Student: The target is a bifunctional nucleotide hexosamine acetyltransferase / isomerase from Pseudomonadota, possibly just one domain of it: MIHPEAAIHPQALVDGVAIGARTVVWQFATVILGTRIGEDCSVGASAVLSGPRFGNRCKISSGVVMGPGFWVGDDVFVGPNVVLANDMWPEVSTEGYDDARLRGGKRFAVVIEDGVSIGANAVVLPGVRVGKGSVIAAGAVVDRNVPDGFLFRRNGYLSEVPQDRRQKRMRLVDQC

The starting design is a 71-residue helical minibinder: SRARYRAIADEYARGFGLTDPQVQRILEPVVNAFAKVSAGLDPELQRVLDREYGNLVAHILRGLREEREAS

In silico complex, binder last:
């Protein structure tokens, strides 16, 4: 269900998805297989979104690759070429991929809370929750939960995000 | 490594019967992203990434095949 006010580039592939008002999908992006995107988002050129769910006002940069099993909140920035891992089983010869379980289930492989910023070329591994307003450094491999308002450094160390940036990322929408 | 990820994607695409240029265009950013993030990973994390890569490529190809068969 693609809102009439969404702007889909003619060279993008968009099929079997839900896209909200004023969201823009740029050239050569692929948005397929049950992906859900809210309002006022942007999907960068050549991004591949196959099953994730996004809230509102997210910016998904060029070359981002996301599979199913991602729940992403509002006001999230996903930097270029970010890869999000989601499935542990080989699927070439099996029945195993279950899009209905990922879309209709209560389990998500990864949760990215409101106001998170993910730097270029980062990897987020399955089973991770990235807390509200957190920042993932460029090139980081996120292999564990990140508390609200923390910076996950490339070397894996955590430190608090500077207070002024953290306040901006902790939005009122999470009060609902 | 980009060459390795490309070879794996091509093998999957052949297995699904989806070797046309449109499919190659769709998979190219996947190859590029995984190649970039795989640089410098320790062997255990590399194995995890490779498994997830294969699963994602197969997931995309399966979905594209189903869409074409439904048309």
């Amino acid at each position: 269900m693609i809102h009439p006010e969404a702007a889909i580039h003619p060279q993008a592939l968009v099929d079997g998805v839900a896209i909200g008002a004023r969201t823009v999908v740029w050239q050569f992006a692929t948005v397929i297989l049950g992906t859900r995107i809210g309002e006022d988002c942007s999907v960068g050129a050549s991004a591949v979104l196959s099953g994730p769910r996004f809230g509102n006002r997210c910016k998904i940069s060029s070359g981002v690759v996301m599979g199913p099993g991602f729940w992403v909140g509002d006001d999230v920035f996903v930097g270029p070429n970010v890869v999000l891992a989601n499935d542990m089983w080989p699927e070439v010869s099996t029945e195993g991929y279950d899009d209905a379980r990922l879309r209709g289930g209560k389990r998500f492989a990864v949760v990215i809370e409101d106001g998170v910023s993910i730097g270029a070329n980062a990897v987020v591994l399955p089973g991770v929750r990235v807390g509200k307003g957190s920042v993932i450094a460029a090139g980081a491999v996120v292999d564990r939960n990140v508390p609200d308002g923390f910076l996950f450094r490339r070397n894996g160390y955590l430190s608090e995000v500077p207070q002024d940036r953290r306040q901006k990322r902790m939005r009122l929408v999470d009060q609902c | 490594s980009r060459a390795r990820y490309r070879a794996i994607a091509d093998e999957y695409a052949r297995g699904f019967g989806l070797t046309d240029p449109q499919v190659q265009r769709i998979l190219e950013p996947v190859v590029n992203a995984f190649a970039k993030v795989s640089a410098g990973l320790d062997p255990e994390l590399q194995r995890v990434l490779d498994r997830e890569y294969g699963n994602l490529v197969a997931h995309i190809l399966r979905g594209l095949r189903e869409e074409r068969e439904a048309s």

What is the site like?

Tutor: The target's strands contribute Leu13, Asp15, Thr30, Ile32, Val48 and Ser50. Its loops add hydrophobic residues such as Phe28, Val65, Val83, Val123 and Val141, along with polar ones such as Ser46, Asn81, Asp87, Asn121 and Asp143. All the structures and binding effects we discuss are computed, not measured.

Student: The starting design is our baseline, and it has no reliable placement on the target, so its residues have no known partners. How would you characterise the impact of K36H+R62F, in binder helices 2 and 3, on the bound state?

Tutor: The predicted stability is about the same, so the baseline stays. His36 rests against the target's Asn121 and hydrogen-bonds to it, while Phe62 finds no lasting partner. The mutant gains no overall advantage.

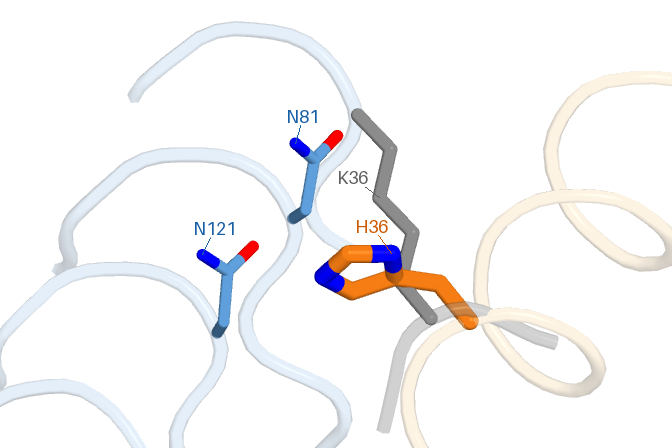
K36H beside target Asn81 and Asn121, with the old side chain gray, the new one orange and target residues blue. In every panel, a dashed line is a polar contact in that particular model; the text goes by what most predictions agree on, which may be fewer bonds.

Student: Does L64V, which shortens a leucine in helix 3, hurt binding?

Tutor: No, predicted binding is essentially unchanged, and we keep Leu64. The placement remains uncertain, so this says little about what the position needs.

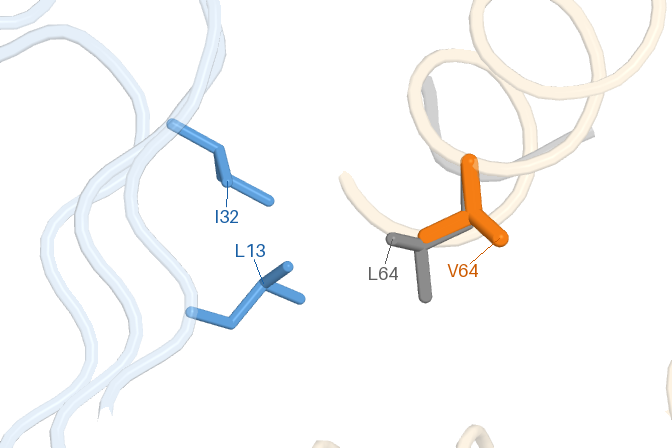
L64V with target Leu13 and Ile32.

Student: Can you tell me whether the same change elsewhere in helix 3, L56V, damages the interface?

Tutor: Yes, binding is predicted to suffer. There is still no dependable complex to explain why. Valine is smaller and branches next to the backbone, which generally suits a helix less well than leucine does.

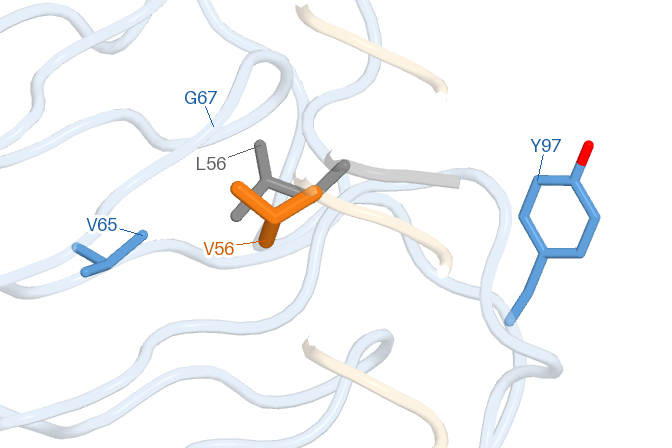
L56V with target Val65, Gly67 and Tyr97.

Student: What does K36Y+I60T do to the bound state? It puts an aromatic ring on helix 2 and a hydroxyl on helix 3.

Tutor: The bound state is predicted to be destabilised. Neither new residue can be placed reliably against the target, and this mutant cannot separate their effects.

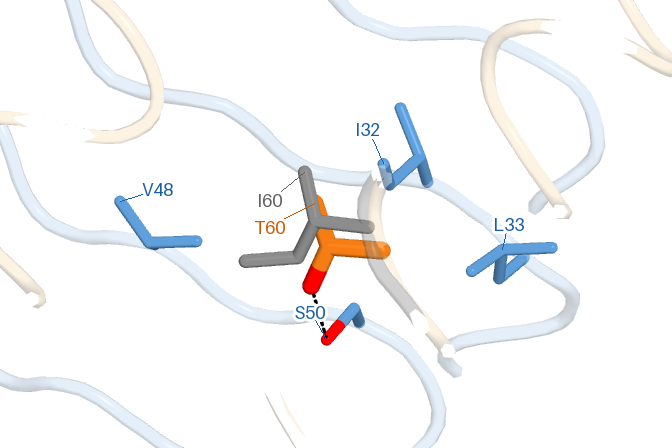
I60T with target Ile32, Leu33, Val48 and Ser50.

Student: I26D+E52Q adds a negative charge to helix 2 and removes one from helix 3. Does it hurt binding?

Tutor: Yes, predicted binding is weaker, again with no trustworthy contacts. Aspartate is a drastic replacement for a hydrophobic isoleucine, but either substitution could be responsible.

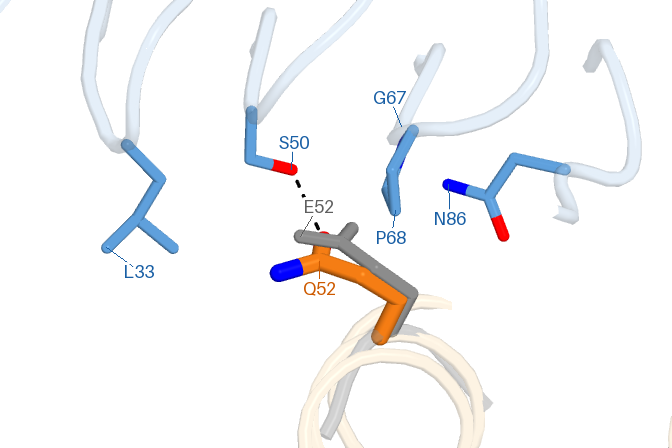
E52Q with target Leu33, Ser50, Gly67, Pro68 and Asn86, the old binder overlaid on the new pose.

Student: Would Y12V+R25V, in helices 1 and 2, damage the interface?

Tutor: Yes, binding is expected to suffer. The docking stays unresolved, so any reason is a guess. Replacing two large side chains with valines might weaken the binder's own helices.

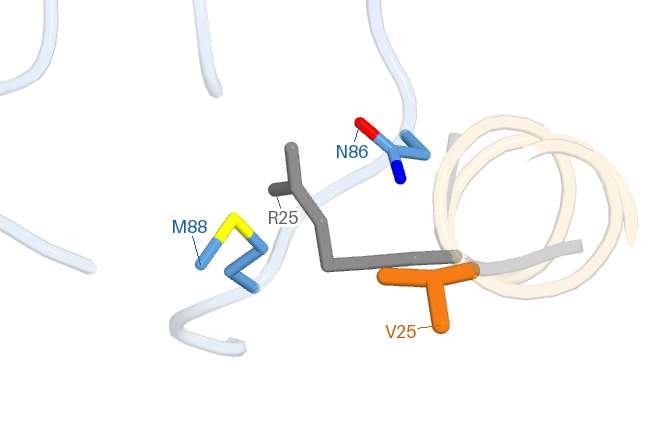
R25V with target Asn86 and Met88, the old binder overlaid on the new pose.

Student: How does H59Q+L64N, which puts two amides on helix 3, affect the bound state?

Tutor: It is destabilised in the prediction, and no clear binding mode emerges. Asn64 gives up hydrophobic character that Val64 retains, but the loss of His59 could matter just as much.

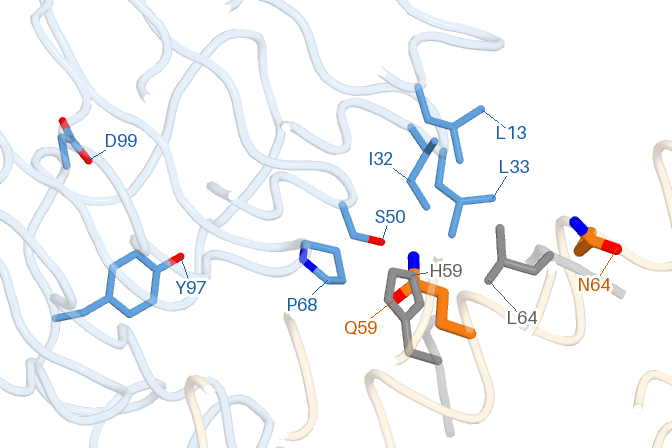
H59Q+L64N with target residues including Leu13, Ile32, Leu33, Ser50 and Pro68.

Student: Does L56I+R62N, also in helix 3, hurt binding?

Tutor: Yes, predicted binding falls, with no credible contacts to inspect. Isoleucine branches next to the backbone as valine does, so both mutants at position 56 fit a preference for leucine. Here, though, Asn62 confounds the comparison.

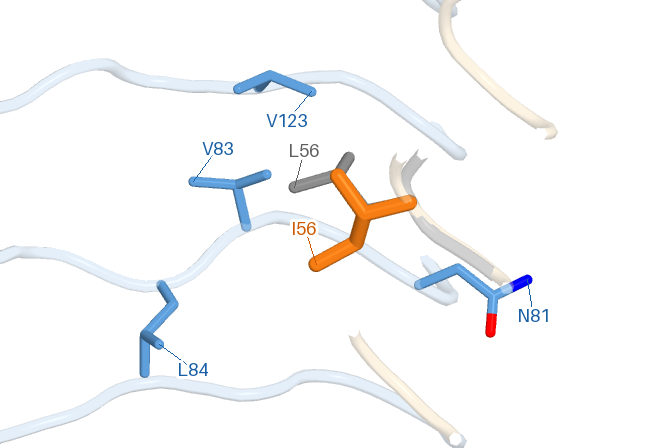
L56I with target Asn81, Val83, Leu84 and Val123, the old binder overlaid on the new pose.

Student: Can you say whether A33I, a larger hydrophobic side chain on helix 2, damages the interface?

Tutor: Yes, binding likely suffers. The position may have little spare room, or may benefit from alanine's strong helix preference. With the complex still ill defined, both are conjecture.

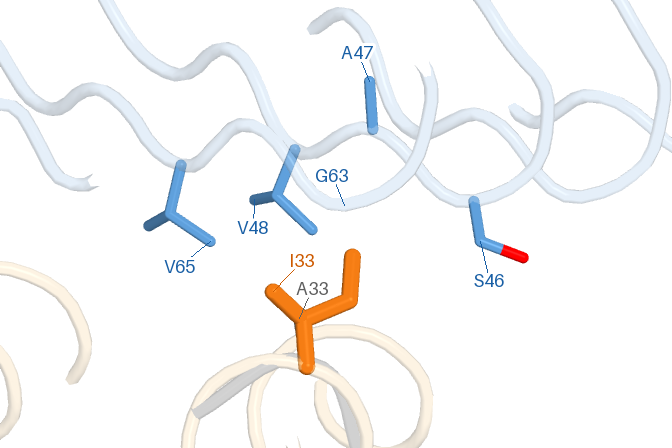
A33I with target Ser46, Ala47, Val48, Gly63 and Val65, the old binder overlaid on the new pose.

Student: F34Q+V37E makes two hydrophobic residues on helix 2 polar. What is its impact on the bound state?

Tutor: The bound state is predicted to be less stable, and the placement is still unreliable. These residues lie about a turn apart, so the pair may erase a hydrophobic patch. So far, the starting design remains the baseline.

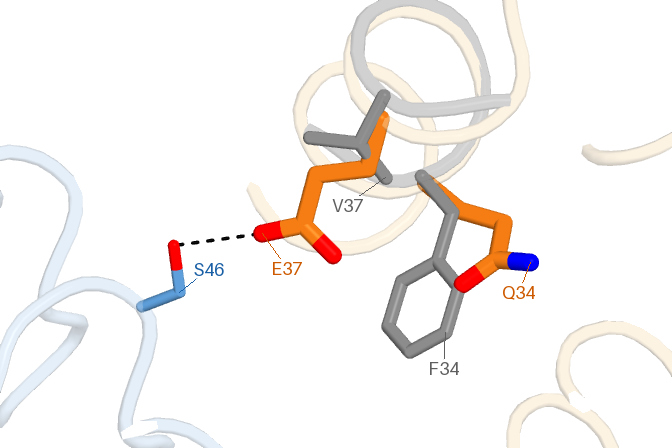
F34Q+V37E with target Ser46, the old binder overlaid on the new pose.

Student: Leu45, in helix 3, likewise has no assignable partner. Does L45R hurt binding?

Tutor: No, it is predicted to help, and this mutant becomes the baseline. The binder now has a well-defined position, with Arg45 lying against the target's Val141 and forming a salt bridge to its Asp143. Arginine plausibly suits this spot because its hydrocarbon stem can cover the valine while its charged tip reaches the carboxylate.

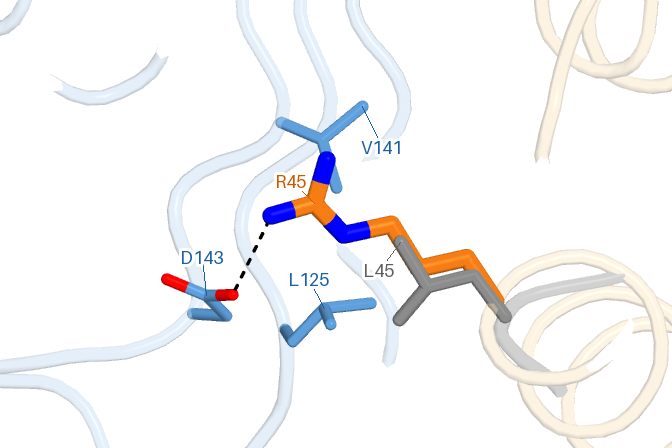
L45R with target Leu125, Val141 and Asp143.

Student: In this baseline, binder Phe34 sits against target Val83, and binder Leu49 just grazes target Val123. Would F34Y+L49P damage the interface?

Tutor: Yes, binding is expected to suffer, and the defined placement is lost. Proline lacks the backbone NH needed for helical hydrogen bonding and could distort helix 3. Tyrosine also brings a hydroxyl to a hydrophobic contact, so neither can be singled out.

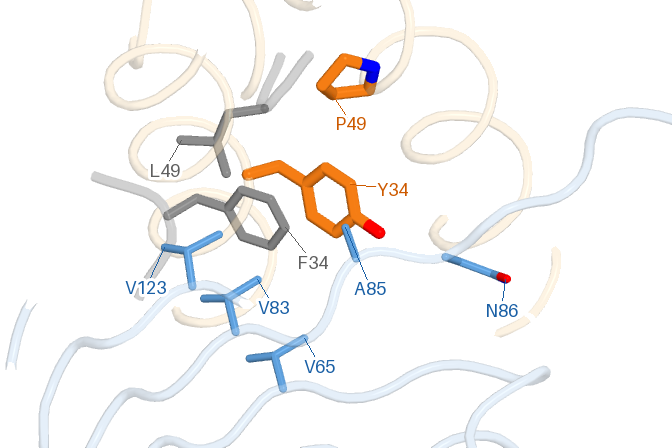
F34Y+L49P with target Val65, Val83, Ala85, Asn86 and Val123.

Student: Binder Lys36 lies against the target's Asn81 and Asn121. How would you describe the effect of K36Y alone on the bound state?

Tutor: It is predicted to be destabilised, and the binder no longer docks convincingly. Both mutants containing Tyr36 fare worse, whereas the one containing His36 holds level. Perhaps these asparagines accommodate a flexible chain or a small polar ring more easily than a bulky phenol.

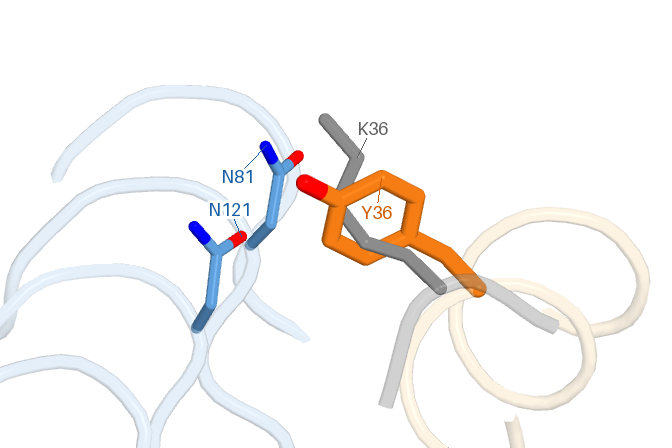
K36Y with target Asn81 and Asn121.

Student: Binder Ala7, in helix 1, has no persistent target contact. Binder Glu52 touches the target's Ala85, Asp87 and Pro126 and hydrogen-bonds to the backbone of its Asn86, with its charge near that of Asp87. Does A7R+E52Q hurt binding?

Tutor: No, predicted binding improves greatly, and both substitutions enter the baseline. Arg7 has no regular partner either. Gln52 keeps the packing against Ala85, Asp87 and Pro126, losing both the hydrogen bond and the like-charge pairing. Relief of repulsion is a plausible reason, though an indirect contribution from Arg7 cannot be excluded. The earlier setback with E52Q comes in a different setting, with Asp26 and without Arg45.

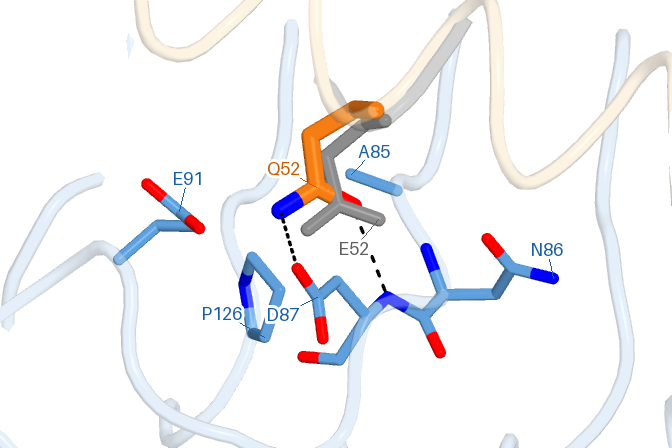
E52Q with target Ala85, Asn86, Asp87, Glu91 and Pro126.

Student: Binder Asn55, in helix 3, hydrogen-bonds to the target's Asp87. Can you tell me whether N55D damages the interface?

Tutor: Yes, predicted binding suffers badly, so Asn55 stays. Asp55 loses the hydrogen bond and puts a negative charge next to Asp87. The shape hardly changes, which suggests that the cost comes from turning a hydrogen-bond donor into a repelling group.

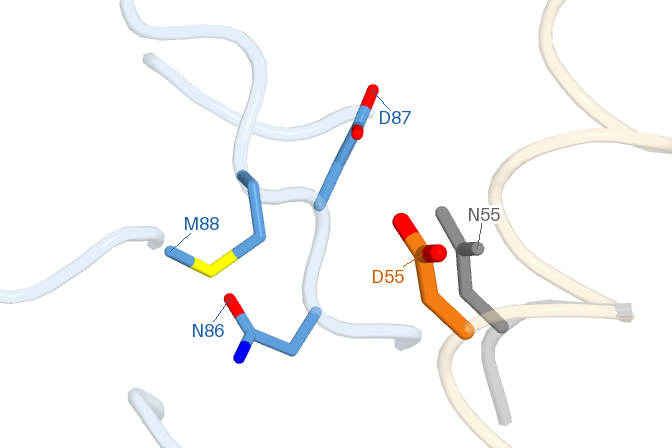
N55D with target Asn86, Asp87 and Met88.

Student: Binder Arg25 only brushes the target's Phe28. What does R25P do to the bound state?

Tutor: It is strongly destabilised in the prediction, and the placement becomes uncertain. So light a contact seems unlikely to explain that. More probably, proline disturbs helix 2 at this point and displaces neighbouring side chains.

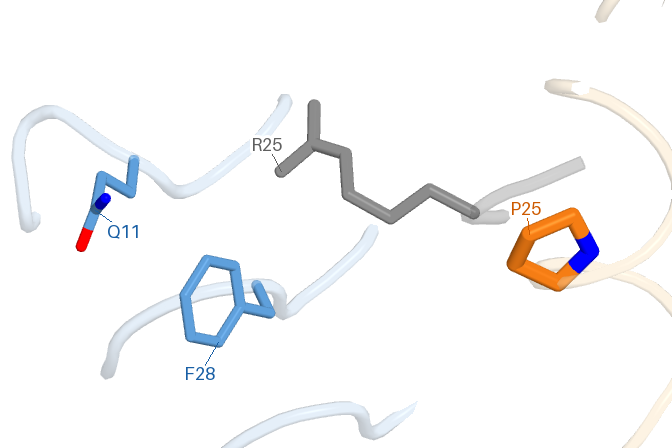
R25P with target Gln11 and Phe28.

Student: Binder Arg6 makes no sustained target contact, while Pro29, in helix 2, rests on the target's Ser46 and Val48. Does R6Q+P29N hurt binding?

Tutor: No, it gives a large predicted gain, and the baseline takes both substitutions. Gln6 has no stable partner. Asn29 gives up Val48 but stays against Ser46 and hydrogen-bonds to its backbone. Binder Gln22 also gains a contact with target Leu13. The new bond and the removal of a helical proline may seat helix 2 better, although P29N is not isolated from R6Q.

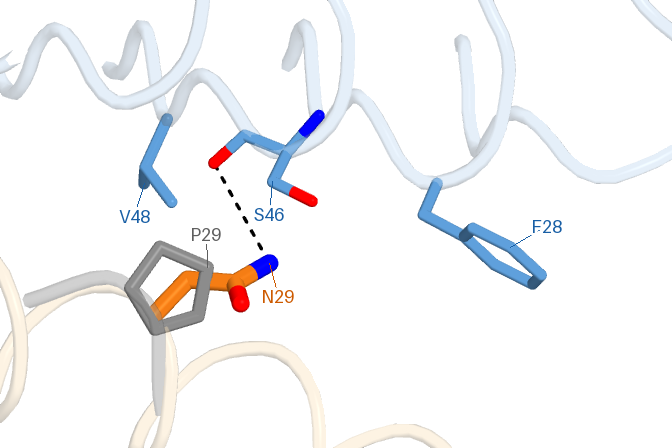
P29N with target Phe28, Ser46 and Val48.

Student: In helix 3, Arg51 has no consistent target partner, and His59 leans on the target's Pro68. Would R51N+H59L damage the interface?

Tutor: Yes, binding is predicted to suffer greatly, so neither is kept. Leu59 still touches Pro68 and Asn51 still lacks a partner, so the contacts do not explain the drop. Histidine's shape, the lost positive charge or helix stability could each matter.

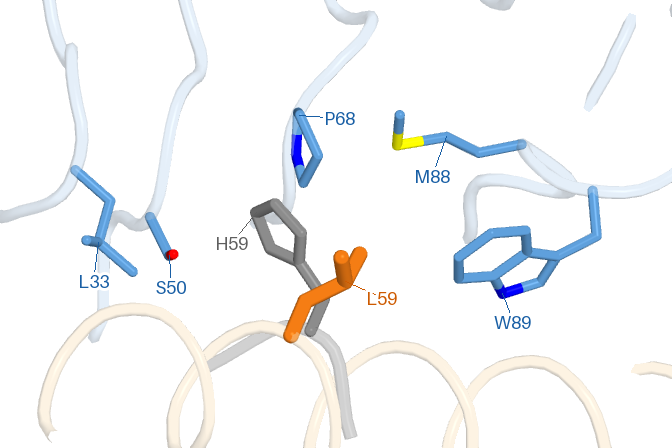
H59L with target Leu33, Ser50, Pro68, Met88 and Trp89.

Student: Which design comes out best overall?

Tutor: The one carrying R6Q+A7R+P29N+L45R+E52Q. It has a confidently modelled interface and far better predicted binding than the start.

Its sequence is: SRARYQRIADEYARGFGLTDPQVQRILENVVNAFAKVSAGLDPERQRVLDRQYGNLVAHILRGLREEREAS

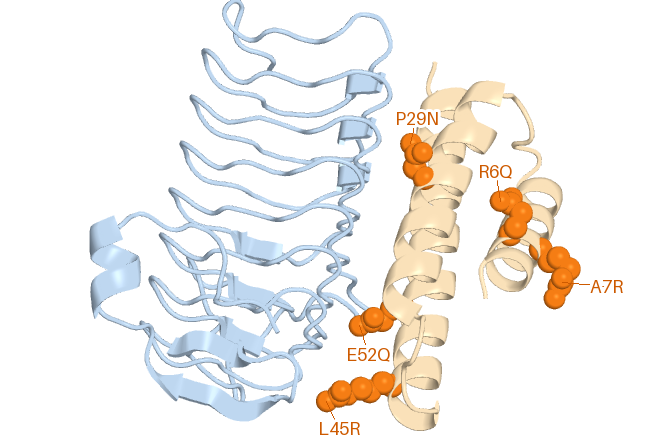
The whole final complex, with the target pale blue, the binder pale orange and side chains that differ from the start as orange spheres.

Student: What does this target want from a binder?

Tutor: The predictions favor a hydrophobic face on helix 2. Binder Ile26 meets target Leu13 and Thr30, and binder Val30 covers target Val48 and Val65. A small Ala33 also fits against that Val65, while binder Phe34 and Val37 share target Val83, with Val37 reaching Asn121 and Val123 too. Along the same helix, Gln22, Arg25 and Lys36 lie against the target's Leu13, Phe28 and Asn81, respectively.

They also favor well-matched polar groups. The clearest case is Arg45, with a long, positive side chain for the target's Val141 and Asp143. Near the target's Asp87, neutral amides are preferred at binder positions 52 and 55, although the Asn55 hydrogen bond is not among the final design's contacts. Binder Asn29 supplies a hydrogen bond to the backbone of target Ser46, and His59 is worth keeping against target Pro68. The evidence for positions 29, 52 and 59 comes only from paired substitutions.

The predictions argue against negative charge beside target Asp87, tyrosine at binder position 36, isoleucine at 33, valine at 56 and proline at 25. More tentatively, they discourage other helical prolines and polar replacements on the hydrophobic face. Binder Glu67 still touches target Leu33 with its charge near target Asp15, so a neutral side chain there is a reasonable but untested idea.